The target is a carboxymuconolactone decarboxylase protein.

Target sequence: MTARKEAKVKTHGKERPVPSEQFAQGLATRREVMGDAYVDAALGKATDFTWPMQQLVTEYCWNEIWNRPGLDRRARSILNLGMISVLNRPHELKGHVRGAINNGLTKEEIQEIFLQVAIYAGVPAGIDSFRNAQEVFNEMGI

Starting minibinder: MKEVKLTKKEQKAIDKYKEKFEEKYGLSDFTLKQSRSGYPQLIVDITEEQAEDIKKSIGDLYRKQDDGTIVQAFIYEFEGKLRAAFRFAVD

Predicted complex (target, then binder):
Amino acid sequence: MTARKEAKVKTHGKERPVPSEQFAQGLATRREVMGDAYVDAALGKATDFTWPMQQLVTEYCWNEIWNRPGLDRRARSILNLGMISVLNRPHELKGHVRGAINNGLTKEEIQEIFLQVAIYAGVPAGIDSFRNAQEVFNEMGI
Amino acid sequence: MKEVKLTKKEQKAIDKYKEKFEEKYGLSDFTLKQSRSGYPQLIVDITEEQAEDIKKSIGDLYRKQDDGTIVQAFIYEFEGKLRAAFRFAVD
């Protein structure tokens, strides 16, 4: 039996209590999808100024939306890869490519997603998405 | 304490799956709550052994069941306790 983790969140310059059960539920899902290292980095950068946004993201995005039963996590990862590719946000896209692999998507499926993006949203977005995903795969050794 | 209002279909499904989870995982003392979007969920404190058993089944719990119910399970820590939530979408 391993020791149970403290119910606190490491942020920039201080540890904060987990603010609600909704946050705890969202945090668990966020870690399972995006990976602990990614989440630790995102929360670890949170200052007093940015903390309310991390609360919103964790409680609303990762619990109230991601934990809705209507679409499973795999389907939500597919949708997010499509949308984020078009938004031209490389940091967010690379995080979600890693999350998609962790969440059971294959490289072949990610290839299909970005081909779809290239046709429906534009070849430059598709090309950038392939480039960003290749970087993630290289980092993961896959 | 929030009052959770369920449709007859929701109550029947939740009662059915509550019994299944009690039998399968040795769970008891569920609390019924709703997400902010209105999805009913059963919340229960669990042991590490029970968490391992639930994790083995999570793929099946993310899929539409034979009766059309979708159950999403997730494990989290809150107030020093390990918990599972089973969140339901009932046709």
């Amino acid at each position: 039996m391993t020791a149970r983790k403290e119910a606190k969140v490491k942020t920039h310059g201080k540890e904060r209590p987990v603010p609600s059960e909704q946050f705890a539920q969202g945090l668990a899902t966020r870690r399972e999808v995006m990976g602990d290292a990614y989440v630790d980095a995102a929360l670890g950068k949170a200052t007093d100024f940015t903390w309310p946004m991390q609360q919103l993201v964790t409680e609303y995005c990762w619990n109230e939306i991601w934990n809705r039963p209507g679409l499973d996590r795999r389907a939500r990862s597919i949708l997010n890869l499509g949308m984020i590719s078009v938004l031209n946000r490389p940091h967010e896209l690379k995080g979600h490519v890693r999350g998609a692999i962790n969440n059971g998507l294959t490289k072949e499926e990610i290839q299909e997603i970005f081909l779809q993006v290239a046709i429906y949203a534009g070849v430059p977005a598709g090309i950038d998405s392939f480039r960003n995903a290749q970087e993630v795969f290289n980092e993961m050794g896959i | 304490m929030k009052e959770v209002k369920l449709t007859k279909k929701e109550q029947k499904a939740i009662d059915k799956y509550k019994e299944k989870f009690e039998e399968k995982y040795g769970l008891s003392d569920f609390t019924l709550k709703q997400s902010r979007s209105g999805y009913p969920q059963l919340i229960v404190d669990i042991t590490e052994e029970q968490a391992e058993d639930i994790k083995k089944s999570i793929g099946d719990l993310y899929r539409k069941q034979d009766d059309g119910t979708i159950v999403q399970a997730f494990i989290y820590e809150f107030e020093g306790k390990l918990r599972a939530a089973f969140r339901f979408a009932v046709d």

All structures and binding outcomes here are computed predictions, with no affinity measurements behind them.

## Variant 1: R36K/E48N

R36K/E48N is predicted to bind about as well as the starting design, which remains the parent. In a binder loop, Lys36 keeps the arginine's packing and backbone hydrogen bond with target Glu64, but loses its salt bridge to Glu59. In helix 2, Asn48 gives up the salt bridge to target Arg4, and binder Glu77 also leaves that residue. Both salt bridges appear dispensable.

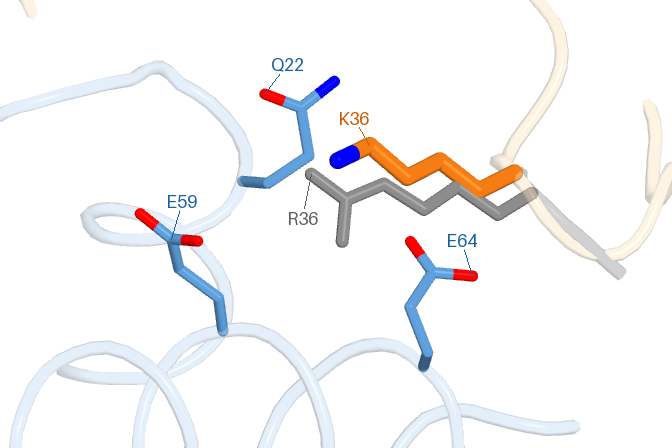
R36K near target Glu59 and Glu64, with the old side chain gray, the new one orange and target residues blue. The close-ups each come from a single predicted structure, whose polar contacts are dashed; the text follows the consensus of the predictions, so the two can differ.

## Variant 2: K81R

K81R leaves predicted binding essentially unchanged and is not kept. Lysine and arginine are both positively charged, and either only grazes target Arg4 from strand 4 of the binder.

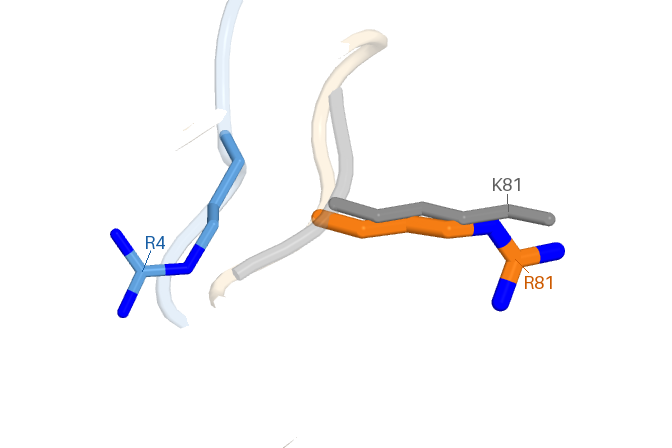
K81R near target Arg4.

## Variant 3: Y76Q/F78K/G80Y

Y76Q/F78K/G80Y is predicted to bind far worse and is dropped. In the parent's strand 3, Tyr76 hydrogen-bonds to target Glu21 and Gln25 and packs against them and Ala24, while Phe78 covers Val18, Ser20, Glu21 and Ala24. Binder Gly80, in a loop, just brushes target Arg4. The variant cannot be placed reliably on the target. Losing both rings is a plausible cause, though replacing the flexible glycine may also contribute.

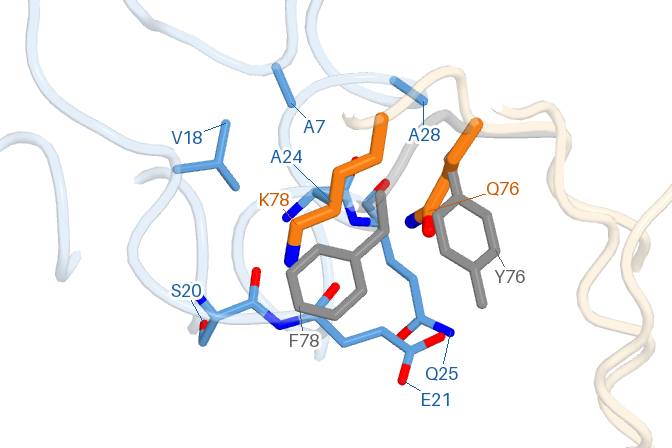
Y76Q and F78K laid onto the parent's pose, near target Val18, Ser20, Glu21, Ala24 and Gln25.

## Variant 4: F78H

With F78H, predicted binding holds steady, and the parent stays. The smaller, more polar ring still lies against target Ser20, Glu21 and Ala24, but misses Val18. Binder Arg87 also loses its hydrogen bond to the backbone of target Asn67.

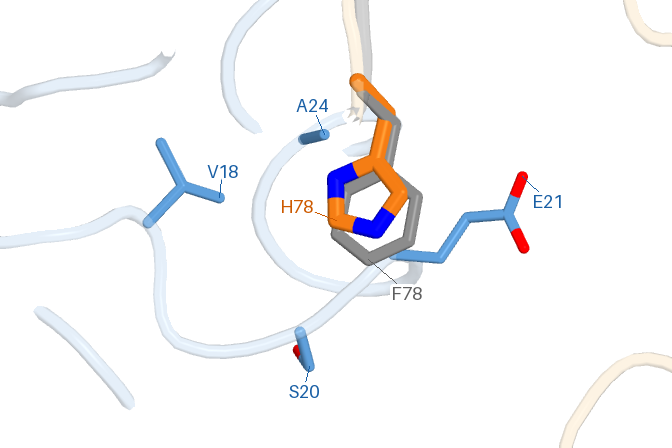
F78H with target Val18, Ser20, Glu21 and Ala24.

## Variant 5: R87W

R87W is predicted to bind better and becomes the parent. In binder strand 4, Arg87 hydrogen-bonds to target Gln25, Asn63 and the backbone of Asn63 and Asn67, and packs on Asn67 and Pro69. Tryptophan trades those bonds for broader packing across Asn63, Asn67, Arg68 and Pro69. Binder Gln72 gains contact with target Pro69, while binder Gln41 loses its bond to target Gln25. A broad, rigid ring seems to suit this surface more than a flexible charged chain.

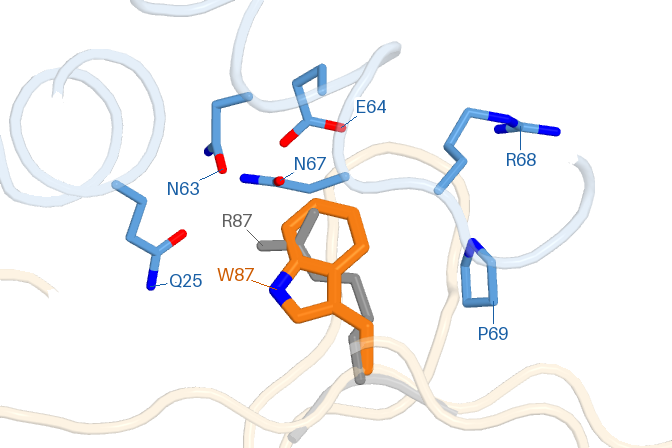
R87W with target Gln25, Asn63, Asn67, Arg68 and Pro69.

## Variant 6: Y39F

Y39F makes no appreciable difference to predicted binding and is set aside. Removing the hydroxyl in binder strand 2 costs a hydrogen bond to target Arg68, but the ring still rests on Arg68 and Pro69. The bond evidently adds little.

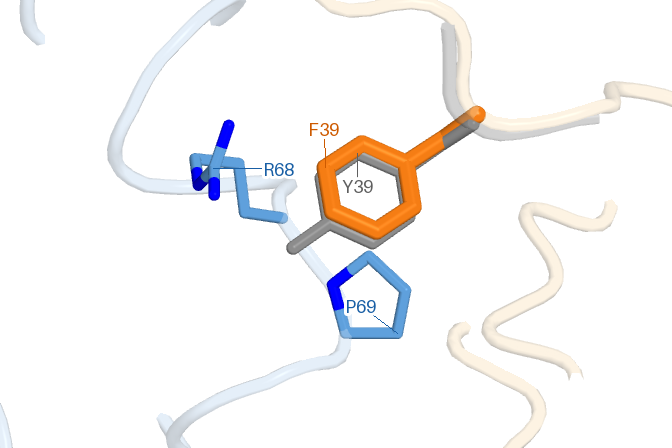
Y39F with target Arg68 and Pro69.

## Variant 7: I70W

I70W is predicted to bind much like the parent, so Ile70 stays. In binder strand 3, the larger side chain extends contact from target Pro69 to Gly70, and binder Trp87 picks up target Glu64. The extra contact brings no clear benefit.

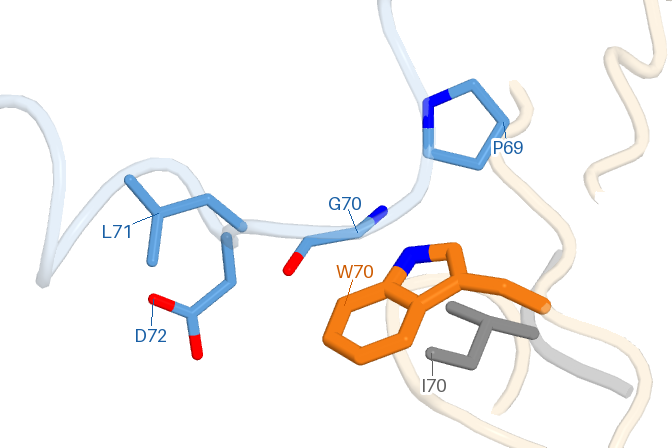
I70W beside target Pro69 and Gly70.

## Variant 8: F88K

For F88K, predicted binding is far worse, and the substitution is discarded. Binder Phe88, in strand 4, hardly reaches target Pro69, yet the lysine variant has no dependable bound pose. Target contacts do not explain this. The phenylalanine may support the binder's own fold, a role poorly suited to a charged residue.

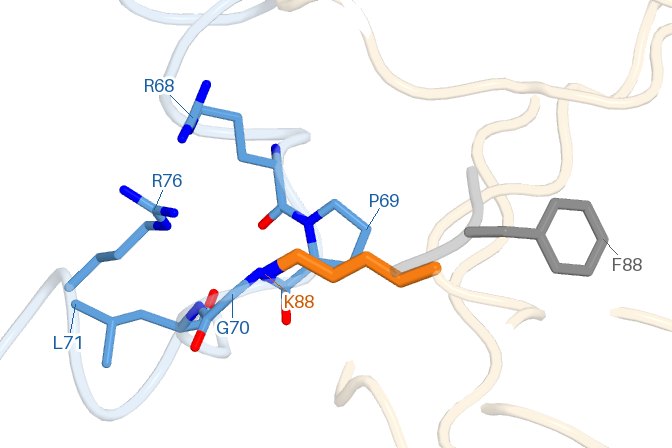
F88K laid onto the parent's pose, near target Arg68, Pro69 and Gly70.

## Variant 9: F78L

F78L is predicted to bind worse and is not kept. Binder Leu78 retains target Val18, Glu21 and Ala24 but loses Ser20. Since histidine is tolerated here, a flat ring may matter more than hydrophobicity alone.

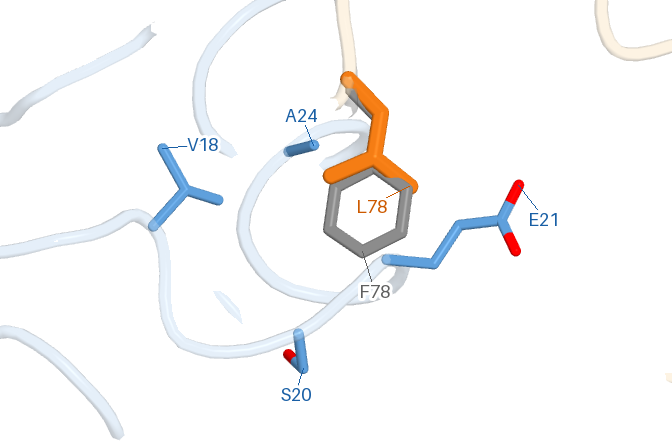
F78L with target Val18, Ser20, Glu21 and Ala24.

## Variant 10: F74Y

Predicted binding is worse with F74Y, so the parent stands. Binder Phe74, in strand 3, packs against target Gln25 and Asn67. Tyrosine keeps Asn67, hydrogen-bonds to its backbone and reaches Arg73, but leaves Gln25. The new bond may not repay the lost packing and the cost of stripping water from the hydroxyl.

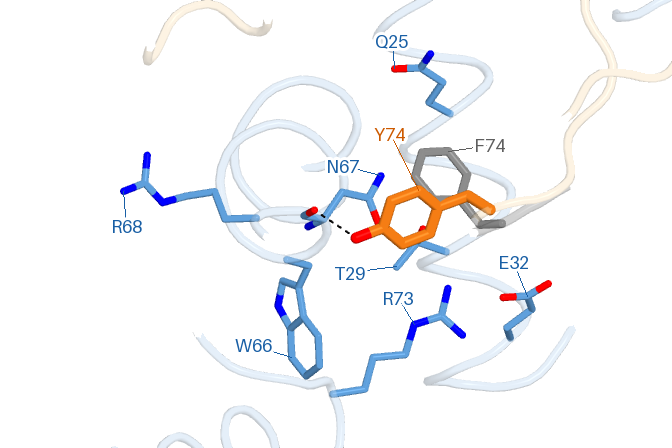
F74Y with target Gln25, Asn67 and Arg73.

## Variant 11: S37Q/F78Y

S37Q/F78Y is predicted to bind worse and is dropped. In a binder loop, Ser37 hydrogen-bonds to target Arg68, whereas the longer glutamine only skims Arg68 and Glu64. Binder Tyr78 preserves the phenylalanine's packing and adds a hydrogen bond to the backbone of target Glu21. The lost serine bond is a possible cause, but neither substitution is tested alone.

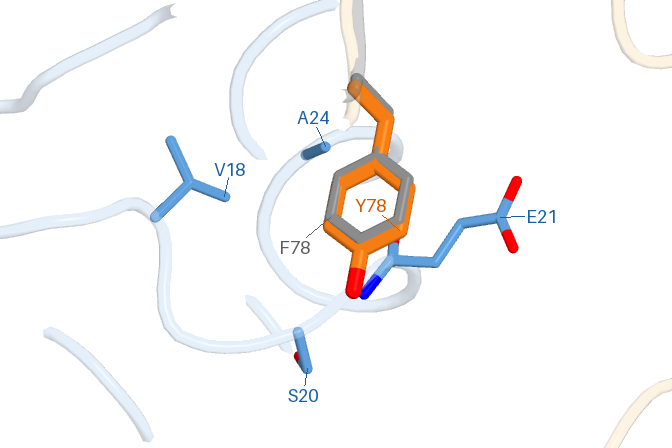
F78Y with target Val18, Ser20, Glu21 and Ala24.

## Variant 12: F74I/A89K

F74I/A89K is predicted to bind better, and both substitutions carry forward. Binder Ile74 keeps the packing on target Gln25 and Asn67, so that site apparently needs no ring. In strand 4, Lys89 reaches beyond the alanine's contact with target Pro69 to Gly70. Binder Trp87 gains a hydrogen bond to target Gln25, while binder Gln72 loses contact with target Asn67. The gain cannot be assigned to either substitution.

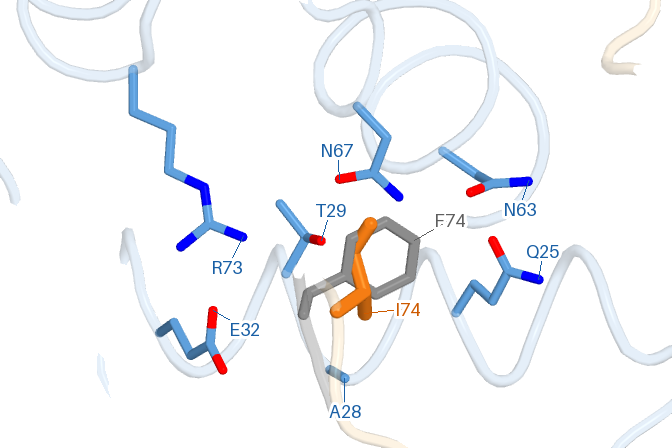
F74I near target Gln25 and Asn67.

## Variant 13: Q41E

Q41E has a neutral effect on predicted binding and is not adopted. In binder strand 2, glutamate turns a glancing contact with target Gln25 into a hydrogen bond, and binder Gln72 regains target Asn67. Desolvating the new charge may offset these gains.

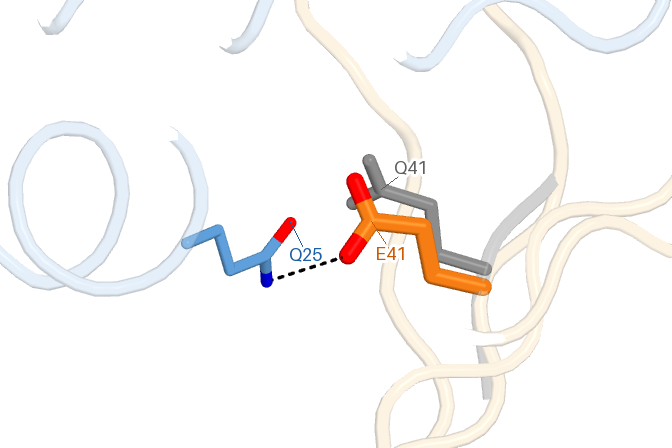
Q41E beside target Gln25.

## Variant 14: K5N/D29G

K5N/D29G is predicted to bind on a par with the parent, which stays. Both positions lie in binder loops and make no lasting target contact before or after substitution.

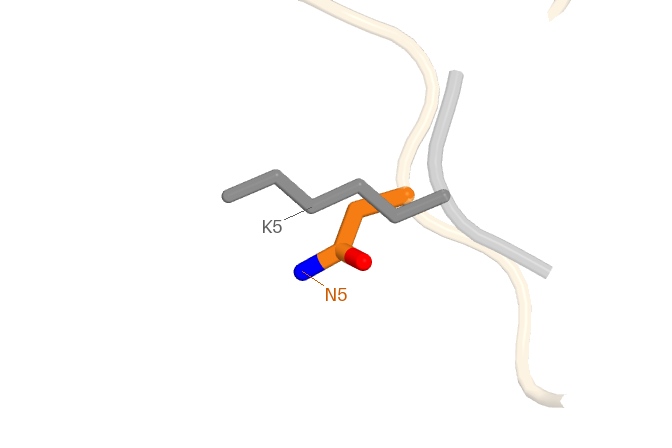
K5N, with no target residue close enough to draw.

## Variant 15: K33H/A85Y/W87S

K33H/A85Y/W87S is predicted to bind far worse and is discarded. In binder strand 1, His33 loses the lysine's salt bridge to target Glu21. In strand 4, Ser87 only brushes target Asn67 and Pro69, giving up the tryptophan's broad packing and its bond to Gln25. Neighboring Tyr85 packs on target Gln25 and Asn67, where alanine scarcely reached Gln25. Binder Ile74 loses target Gln25, while binder Gln72 regains target Asn67. Removing tryptophan probably contributes, in line with variant 5, but its share is unknown.

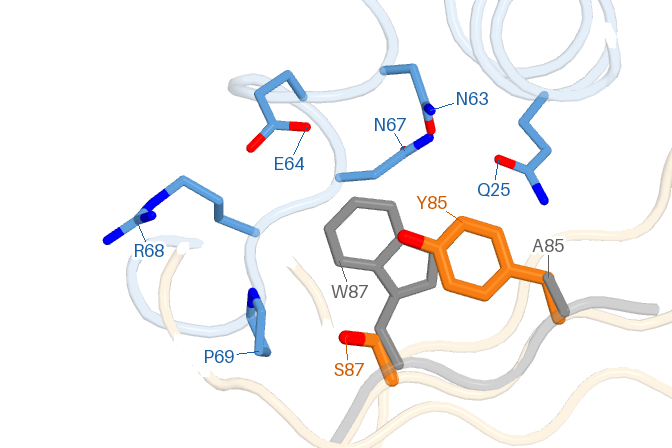
W87S and A85Y near target Gln25, Asn63, Asn67, Arg68 and Pro69.

## Variant 16: Y62M/I70T/Q72N

Predicted binding is better with Y62M/I70T/Q72N, the new parent. In binder helix 2, Tyr62 has no stable target contact at this stage, whereas flexible methionine settles against target Pro69 and Asp72. In strand 3, Thr70 and Asn72 both preserve packing on target Pro69, and the shorter amide of Asn72 adds a hydrogen bond to the backbone of target Asn67. Together they appear to fit this target loop more closely.

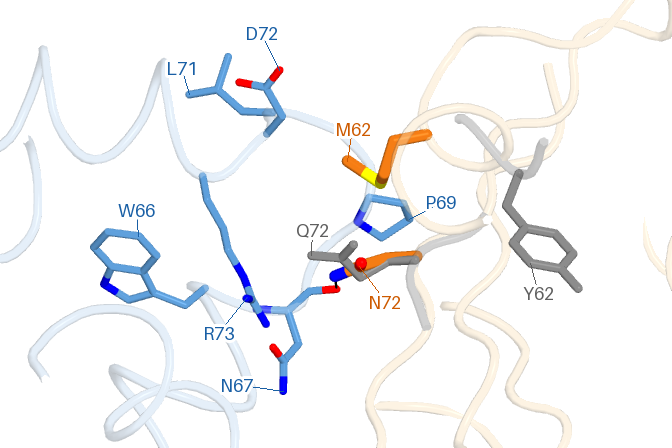
Q72N and Y62M near target Asn67, Pro69 and Asp72.

## Variant 17: F78I/L82I/R83Q

F78I/L82I/R83Q is predicted to bind worse, leaving the parent in place. Binder Ile78 keeps target Glu21 and Ala24 but loses Val18 and Ser20. In strand 4, Gln83 gives up the arginine's salt bridge to target Glu21, and binder Tyr76 also loses its hydrogen bond there. Binder Ile82 sits closer to target Arg4 than leucine does, and binder Ala85 gains target Gln25. These additions seem not to make up for the losses around Glu21.

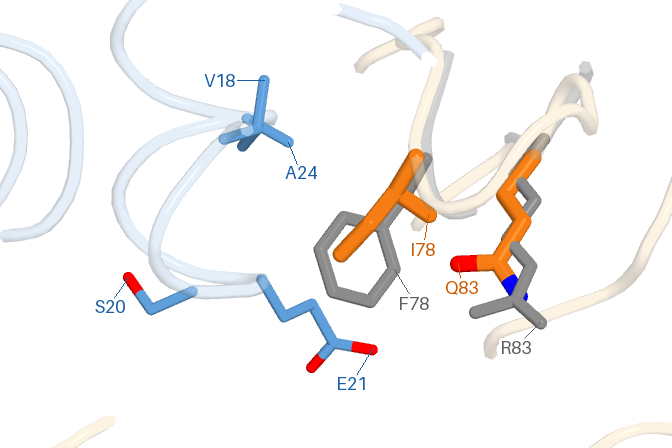
F78I and R83Q with target Val18, Ser20, Glu21 and Ala24.

## Variant 18: K33R/I75L/F88M

K33R/I75L/F88M shows no real change in predicted binding and is not kept. Binder Arg33 preserves the salt bridge to target Glu21. Like the residues they replace, Leu75 in strand 3 only grazes target Ala28 and Glu32, and Met88 only grazes target Pro69. Tolerance of methionine, unlike lysine, fits a need for a nonpolar residue at 88.

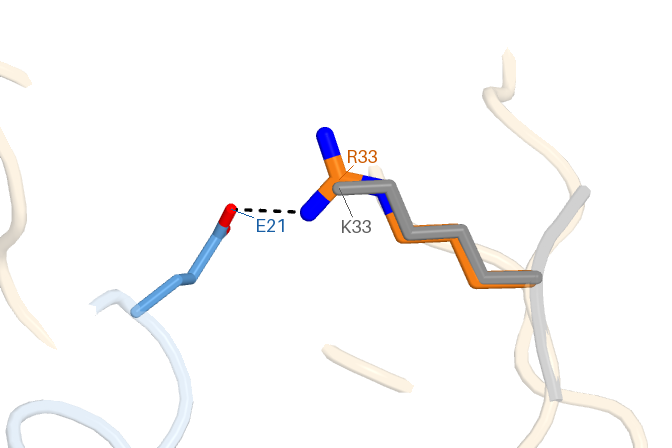
K33R beside target Glu21.

## Variant 19: I58R

I58R is predicted to bind better and is carried forward. Ile58, in binder helix 2, makes no sustained target contact, but the long, positive arginine forms a salt bridge with target Glu32. That attraction apparently outweighs any repulsion from nearby target Arg73.

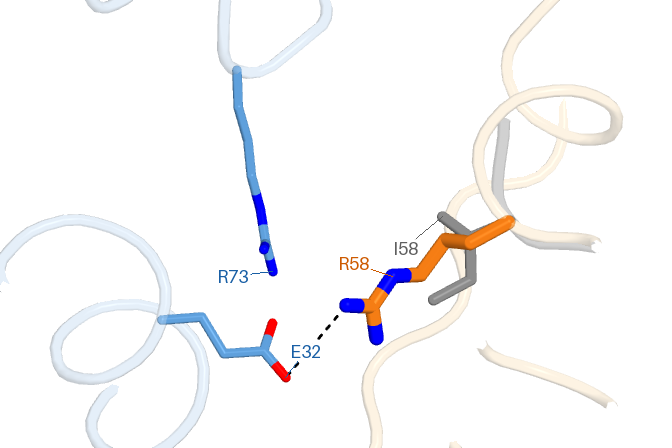
I58R with target Glu32 and Arg73.

## The resulting design

The best design is variant 19, carrying I58R/Y62M/I70T/Q72N/F74I/W87's replacement of arginine (R87W)/A89K. It is predicted to bind far better than the starting design, with a confidently modelled interface.

Final sequence: MKEVKLTKKEQKAIDKYKEKFEEKYGLSDFTLKQSRSGYPQLIVDITEEQAEDIKKSRGDLMRKQDDGTTVNAIIYEFEGKLRAAFWFKVD

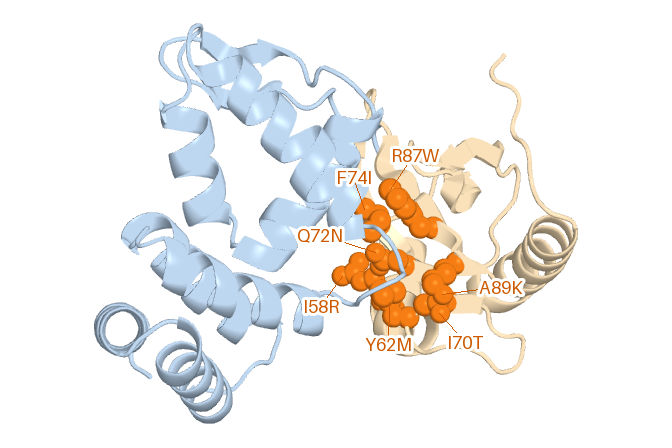
The final complex, with the target pale blue, the binder pale orange and side chains that differ from the start as orange spheres.

## What the predictions favor

Along the target helix bearing Glu21, Ala24 and Gln25, the predictions favor binder Tyr76, a flat ring such as phenylalanine or histidine at 78, and nonpolar isoleucine or phenylalanine at 74. Positive side chains at binder positions 33 and 83 pair with target Glu21, though neither is tested alone. Arginine at 58 adds a useful partner for target Glu32.

Across target Asn63 and Asn67 to Pro69, they favor tryptophan at binder position 87. Binder Met62, Thr70, Asn72 and Lys89 gather around that proline, although their benefits are seen only in combinations. Binder Ser37 and a ring at 39 engage target Arg68.

The predictions argue against leucine at binder position 78, tyrosine at 74, lysine at 88, and combinations that strip the rings from 76 and 78 or from 87. An extra hydrogen bond or extra bulk alone is no assurance of better predicted binding.